Mutating a minibinder against a MerR family regulator

A surface that mixes charged groups, hydroxyls and small nonpolar patches poses a chemical problem: a binder must replace the water around the polar groups while fitting closely over the rest. Such a surface was the site here, on a MerR family DNA-binding transcriptional regulator from Succinivibrionaceae. All complexes were modelled, so structures and binding outcomes alike are predictions, not measurements.

Target sequence: MNKIISIGQAAKLLGVHVQTIRNWEKSGKLKPDSISPGGTRRYNLEHILQLSGKEIPVQSDNRYTVA

Starting binder, 81 residues: PSDDERNEALLDAANAAYAMARRASPGELRRVLRIARRVHREIRDAMIRLVLSDYQRDELAGEFGAMGRTIRRLERQIAAQ

Backbone model:
């Protein structure tokens, strides 16, 4: 359980409204780890923390030919 | 425990009950049915008593419906014995 969190906890960590997380699911941007028979979504904590750090991949200079 | 923590515990109990119902042997059906009925009542009571956000209430309502369907399936399995 320590690795799995609710949509409300995920929203709080990401700084967004719960509906935003649901919209991201519809667009494929974020998938829940599980959906219960009653429709309750659960998310991987580590994945959410990674997203909440806002680690946008820093696009390094294209050095394919040099590196 | 806070109302958020009580809500989380109920959702965990519901998921445990679904899993028990999926794997129940014929000899376990009545025990699992009692558990499912208890969780079903606790979800209903939480929707009445706990201070929850709209999304939390929607989640509990969904689990209430799903647990009701699980209960009916278990009842049919017992009746078929």
């Amino acid at each position: 359980m320590n690795k799995i969190i609710s949509i409300g906890q995920a929203a709080k960590l990401l700084g967004v409204h719960v509906q935003t997380i649901r919209n991201w699911e519809k667009s494929g941007k974020l998938k829940p780890d599980s959906i219960s028979p009653g429709g309750t979504r659960r998310y991987n904590l580590e994945h959410i923390l990674q997203l909440s750090g806002k680690e946008i991949p820093v696009q390094s200079d294209n050095r394919y030919t040099v590196a | 425990p806070s109302d958020d923590e009580r809500n989380e515990a109920l959702l965990d109990a519901a998921n445990a009950a679904y899993a028990m119902a999926r794997r129940a042997s014929p000899g376990e059906l009545r025990r699992v049915l009692r558990i499912a009925r208890r969780v079903h009542r606790e979800i209903r009571d939480a929707m009445i008593r706990l201070v929850l956000s709209d999304y939390q209430r929607d989640e509990l309502a969904g689990e209430f419906g799903a647990m009701g369907r699980t209960i009916r399936r278990l009842e049919r399995q017992i009746a078929a014995q």

Below, residues belong to the binder unless assigned to the target. At the start, E8 and D12 on helix 1 formed salt bridges with target R42, and Y18 rested on target P37. On helix 3, Y55 covered target I7, G8 and V18, E59 lay against target T40, and A66 touched target P37. E63 hydrogen-bonded to target S36, T40 and the backbone of the intervening loop. Each mutant was made from, and compared with, the baseline, meaning the best design so far.

1. Taken together, L11S, V51D, Y55D and E59D appeared strongly to disfavor predicted binding. The mutant had no reliable pose, so its contacts were unknown. It had given up the aromatic ring over target I7, G8 and V18 and the leucine grazing target T40 and R42, while adding charge in a binder loop. No single mutation could be blamed, and the starting design remained the baseline.

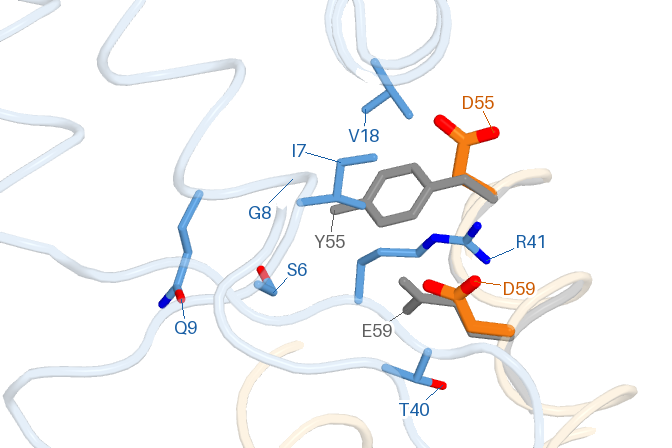
Y55D and E59D overlaid on the earlier pose near target I7, G8, V18 and T40, with old side chains gray, new ones orange and target residues blue. The close-ups each come from a single predicted structure, whose polar contacts are dashed; the text goes by what most predictions agree on, which may be fewer bonds.

2. For the L11I, D12N, E59A mutant, predicted affinity fell sharply. No dependable complex emerged. Asparagine lacks the charge with which D12 had paired with target R42, and alanine offers target T40 less surface than glutamate. Either loss could have mattered, as could the changed branching at position 11.

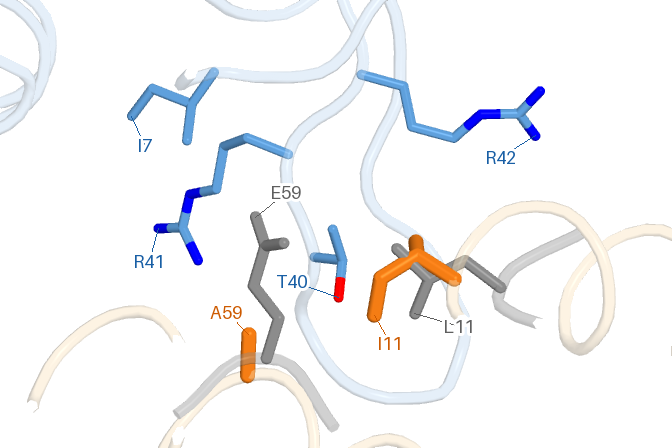
E59A and L11I near target T40 and R42.

3. Y18F, Y55E and E59R were predicted to weaken binding greatly. The binder's placement became uncertain. Phenylalanine retained a ring of the kind that had rested on target P37, but position 55 lost its ring, and E59R reversed a charge beside target T40. Arginine may have been unwelcome so near the target's own arginines.

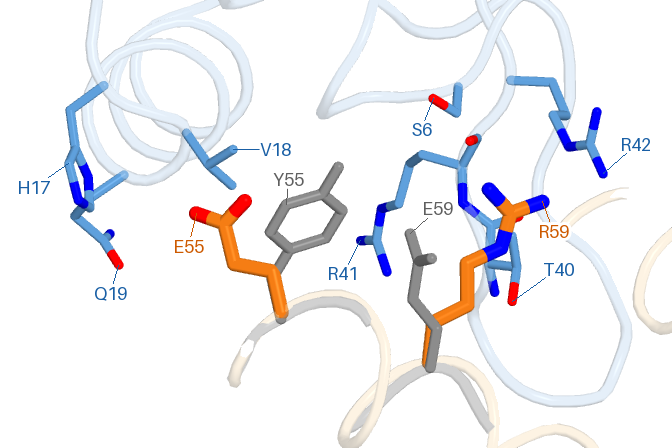
Y55E and E59R overlaid on the earlier pose near target V18, T40 and R42.

4. With N7H, N15D, Y55D and E59D, the binder was predicted to bind more strongly than the baseline. N15 had only brushed target S36 and P37, whereas D15 formed a salt bridge with target R42. D55 gave up target I7 and G8, kept V18 and paired with target R22. D59 stayed against target T40, and H7 grazed target S6. Elsewhere, E8 left target R42 to hydrogen-bond with target S6 and lie against Q9, while D4 paired with target K12.

Better charge pairing probably contributed, though no mutation was isolated. Since Y55D and E59D also occurred in mutant 1, the opposite outcomes depended on the accompanying mutations. This mutant became the baseline.

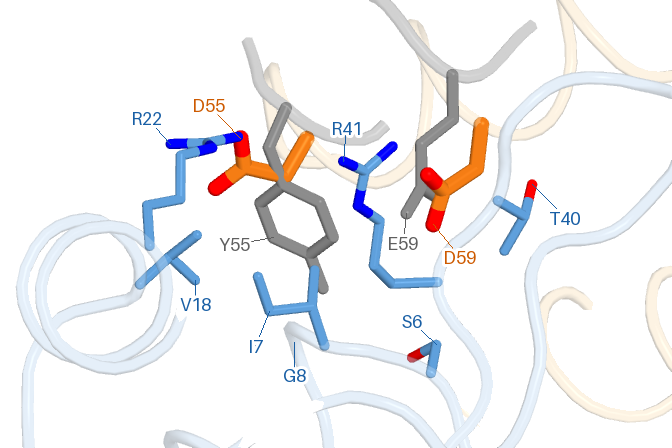
Y55D and E59D near target I7, G8, V18, R22 and T40.

5. H7Y, E8D and R23K greatly decreased predicted affinity. Y7 touched target S6 and T40 only lightly, and position 23 stayed clear of the target. D8 kept contact with target Q9 and a hydrogen bond to S6, but lost the bond to that serine's backbone, suggesting that aspartate was too short. D55 also slipped off target V18. The baseline was retained.

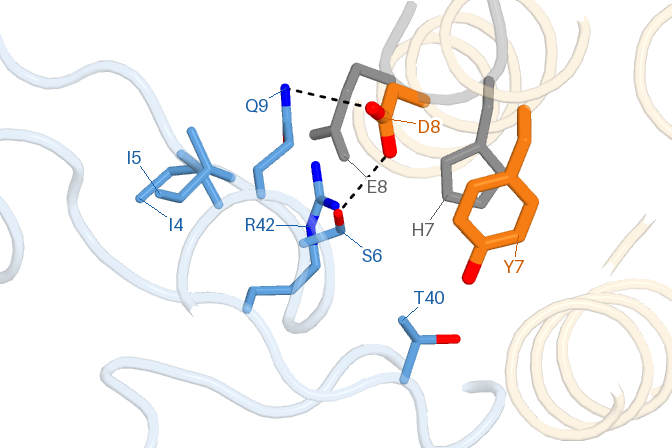
E8D and H7Y near target S6, Q9 and T40.

6. D12E, D59I and E63H seemed highly unfavorable to modelled binding. No credible pose was obtained. E63 had accepted hydrogen bonds around target S36, G38 and T40, an arrangement that a histidine ring would struggle to copy. The acid facing target R42 was also lengthened, and the one beside target T40 became nonpolar.

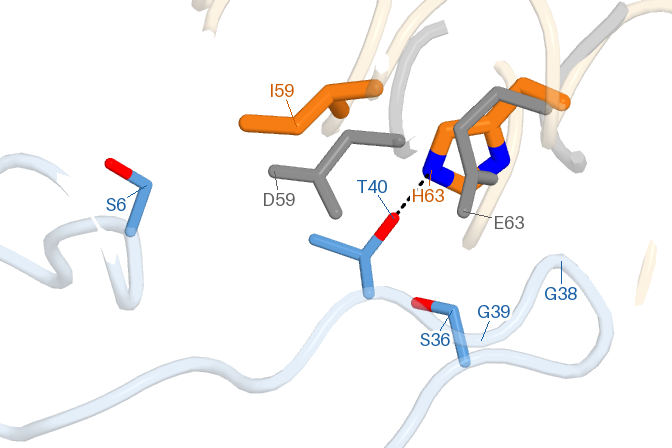
E63H and D59I near target S36, G38 and T40.

7. As a pair, L11Y and D55E appeared strongly to disfavor predicted binding. The mutant lacked a well-defined pose. In the baseline, L11 fitted against target T40 and R42, where tyrosine may have been too bulky. Glutamate preserved the charge at position 55, but its extra methylene may have spoiled the fit with target V18 and R22.

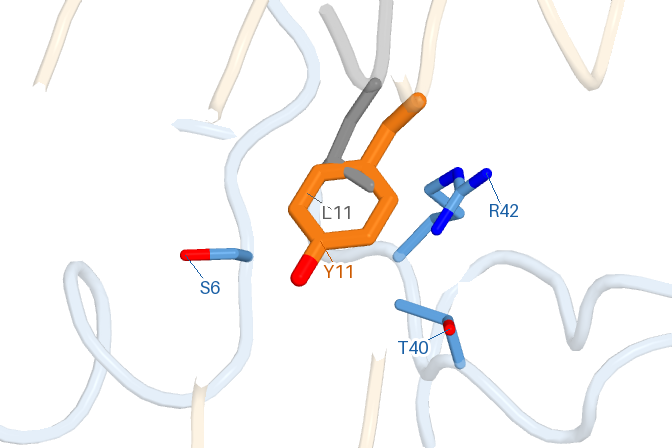
L11Y near target S6, T40 and R42.

8. For the A21V, D54E mutant, predicted affinity rose. Neither position, on helices 1 and 3 respectively, touched the target consistently before or after. The new contact was a backbone hydrogen bond between D59 and target T40. A small shift in the helices might have allowed it, but the contacts did not show how these mutations helped. Both were carried into the new baseline.

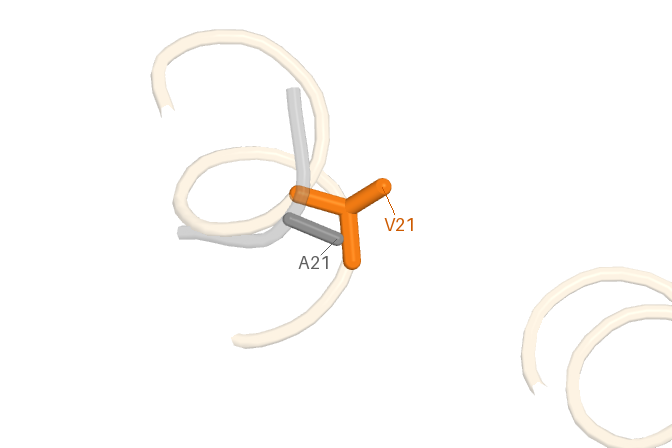
A21V, with no target residue close enough to be drawn.

9. E8K, D59A and E63D were predicted to weaken binding severely. The complex could not be modelled with confidence. Lysine cannot accept hydrogen bonds as E8 had at target S6, and alanine reduced the side chain lying on target T40. Aspartate at position 63 kept the charge but may have fallen short of target S36 and T40.

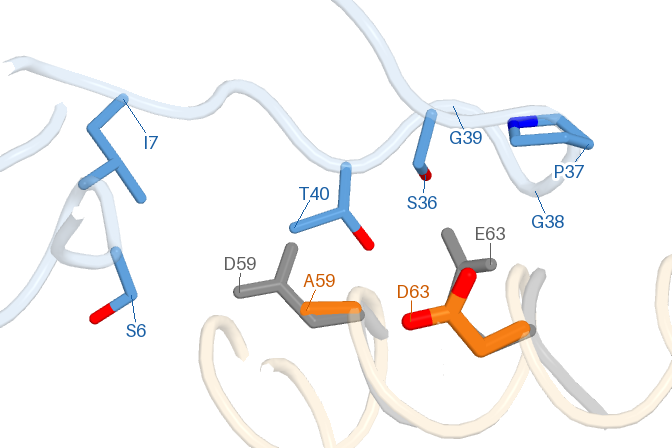
E63D and D59A overlaid on the earlier pose near target S36, G38 and T40.

10. With A13R, A14T and Y18W, the binder was expected to bind more strongly than the baseline. Positions 13 and 14 made no lasting target contact in either design. W18 replaced tyrosine against target P37, and its broader ring plausibly covered the proline better, although the three mutations were not separated. The gain came even though A66 left target P37 and E63 lost its hydrogen bond to the backbone of target G38. This mutant became the baseline.

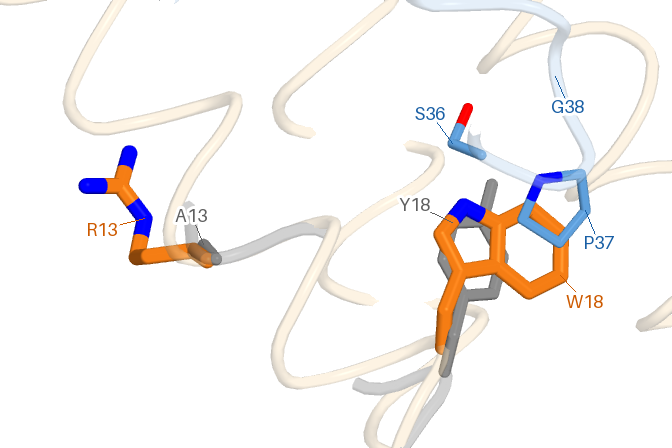
Y18W and A13R near target S36, P37 and G38.

11. D15E, W18I, D59E and E63D sharply decreased predicted affinity. No trustworthy pose remained. Every charge was conserved, but the acids facing target R42, T40 and S36 changed length, and the ring on target P37 was removed. Net charge alone was evidently insufficient, and reach or shape probably mattered.

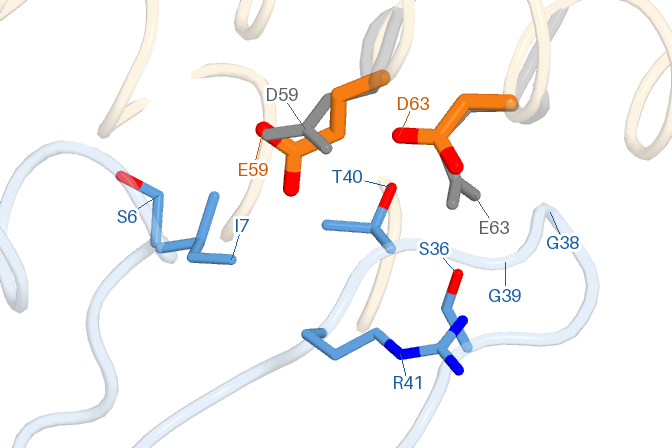
E63D and D59E overlaid on the earlier pose near target S36, G38 and T40.

12. D55Q and G62N seemed very unfavorable to modelled binding. Q55 still lay on target V18, and N62, like glycine, only skimmed target G38. D59 lost its packing against target T40, while E63 gained some, and E8 added contact with target S6 and a salt bridge to R42. These exchanges did not readily explain so large a decline. Loss of negative charge near target R22 was one possibility, although D55 no longer formed a steady salt bridge there in the baseline, which was kept.

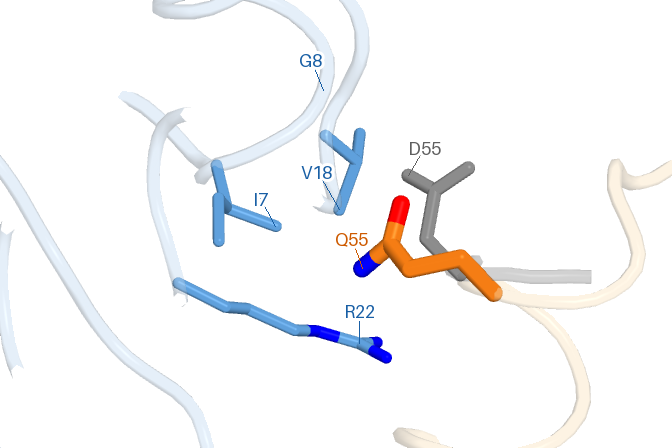
D55Q near target I7, G8, V18 and R22.

13. In combination, E8R, D12E, D15L and D59E appeared strongly to disfavor predicted binding. The binder found no convincing position. Both partners of target R42 had been altered, one lengthened and the other made nonpolar, and a cation replaced the acid at target S6. Helix 1 probably lost much of its complementarity to this basic surface.

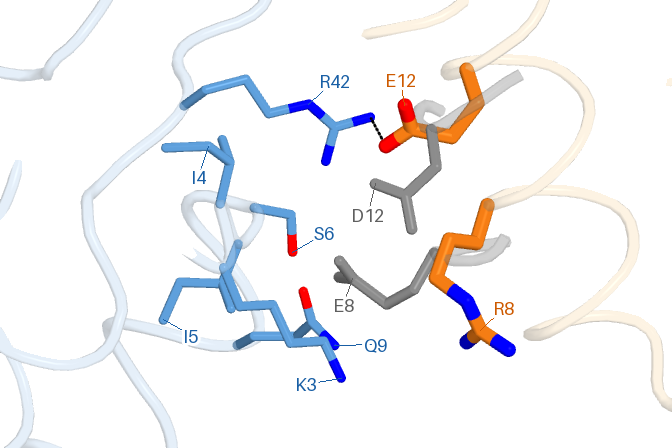
E8R and D12E near target S6, Q9 and R42.

14. For the D15T, W18V mutant, predicted affinity dropped steeply. Its pose was unresolved. Threonine could not replace the salt bridge from D15 to target R42, and valine offered target P37 far less surface than tryptophan. Both new residues are also β-branched, which tends to destabilize a helix.

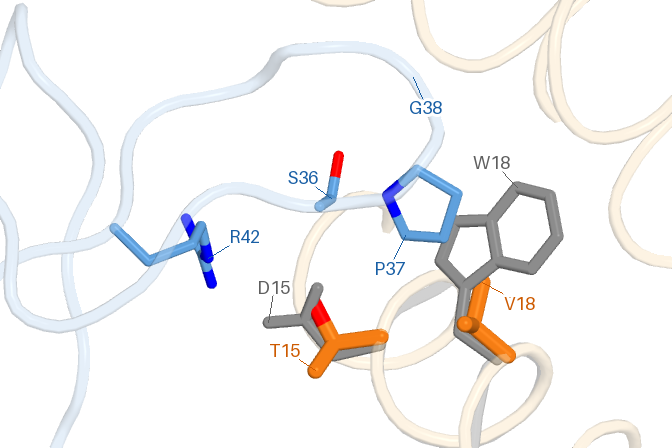
D15T and W18V overlaid on the earlier pose near target P37 and R42.

15. E8H, L11W and D12E were predicted to weaken binding greatly. No reliable complex resulted. Histidine removed the carboxylate serving target S6, while two larger side chains were placed by target R42. Crowding was possible, but size could not explain every result at position 11, since mutants bearing serine or isoleucine there had also fared poorly.

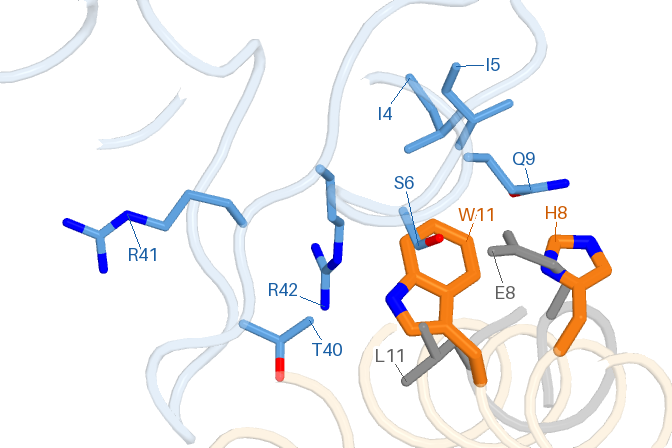
L11W and E8H near target S6, Q9, T40 and R42.

16. With D55Q and D59T, the binder was predicted to bind far more weakly than the baseline. The model gave no firm placement. Both mutations removed negative charge from helix 3, at the positions that had met target V18 and T40. D55Q had now appeared in two poor mutants, which cast suspicion on it without isolating its effect.

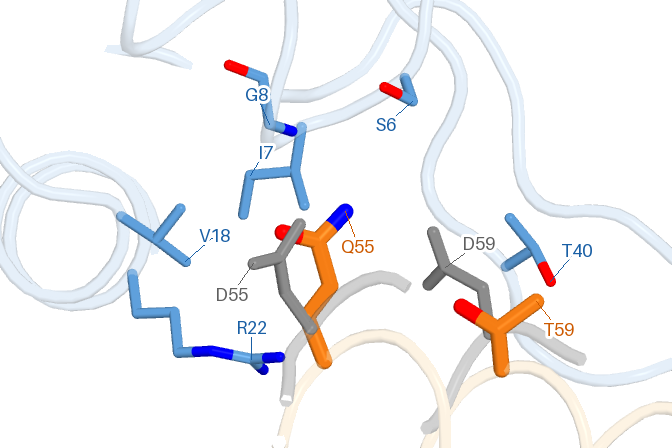
D55Q and D59T near target V18, R22 and T40.

17. D55N, D59G and E63Q greatly decreased predicted affinity. The pose was again indeterminate. The amides roughly preserved the shapes that had met target V18, S36 and T40, but lacked charge and would accept hydrogen bonds less well. Glycine removed the side chain lying on target T40 and may have loosened helix 3.

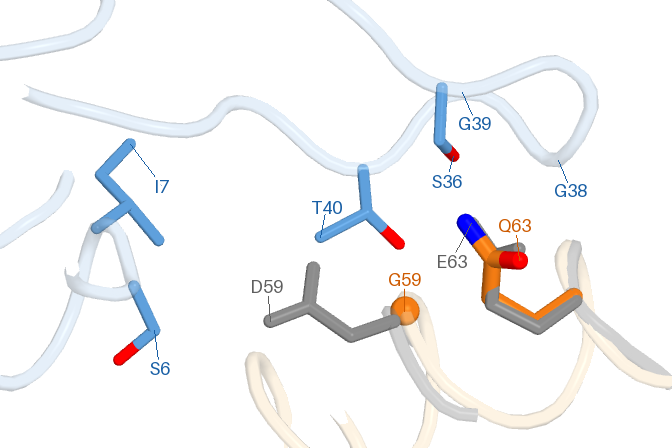
E63Q and D59G overlaid on the earlier pose near target S36, G38 and T40.

18. E8D, W18F, M47R and E63D seemed strongly unfavorable to modelled binding. No assured pose was found. M47, on helix 2, had made no steady target contact. The other mutations shrank side chains that had reached target S6, P37 and the S36 to T40 segment, so lost reach was a reasonable, though unproven, explanation.

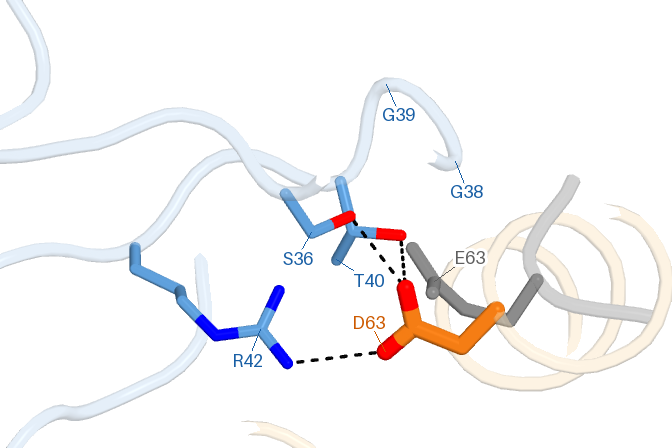
E63D near target S36, G38 and T40.

The best design was mutant 10, which carried N7H, A13R, A14T, N15D, Y18W, A21V, D54E, Y55D and E59D. It was predicted to bind far better than the starting design, with a confidently modelled interface.

Final sequence: PSDDERHEALLDRTDAAWAMVRRASPGELRRVLRIARRVHREIRDAMIRLVLSEDQRDDLAGEFGAMGRTIRRLERQIAAQ

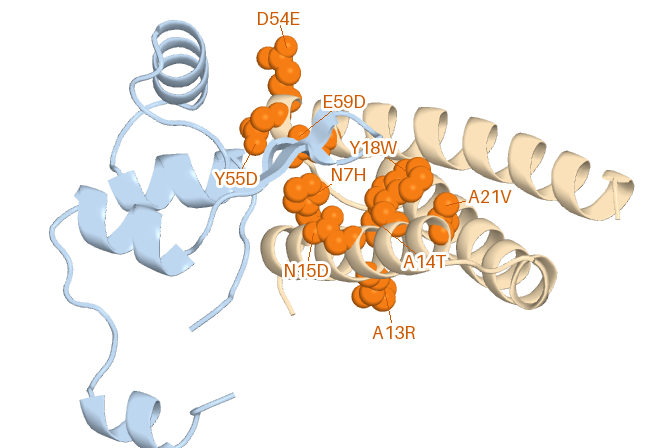
The whole final complex, with the target pale blue, the binder pale orange and side chains that differ from the start as orange spheres.

For this target, the predictions favored acidic side chains of particular lengths, supported by well-fitted nonpolar ones. On helix 1, they favored aspartates at 12 and 15 for target R42, an aspartate at 4 for target K12, and a glutamate at 8 long enough to reach the backbone of target S6. Leucine at 11 suited target T40 and R42, and a broad aromatic ring at 18 suited target P37. On helix 3, they favored aspartates at 55 and 59, against target V18 and T40, and a glutamate at 63 hydrogen-bonding to target S36 and T40.

The predictions disfavored mutants that neutralized or reversed these acids, altered their lengths, replaced L11 or shrank the ring at 18. Because the mutations always came in groups, the evidence supports this overall pattern more firmly than any one substitution.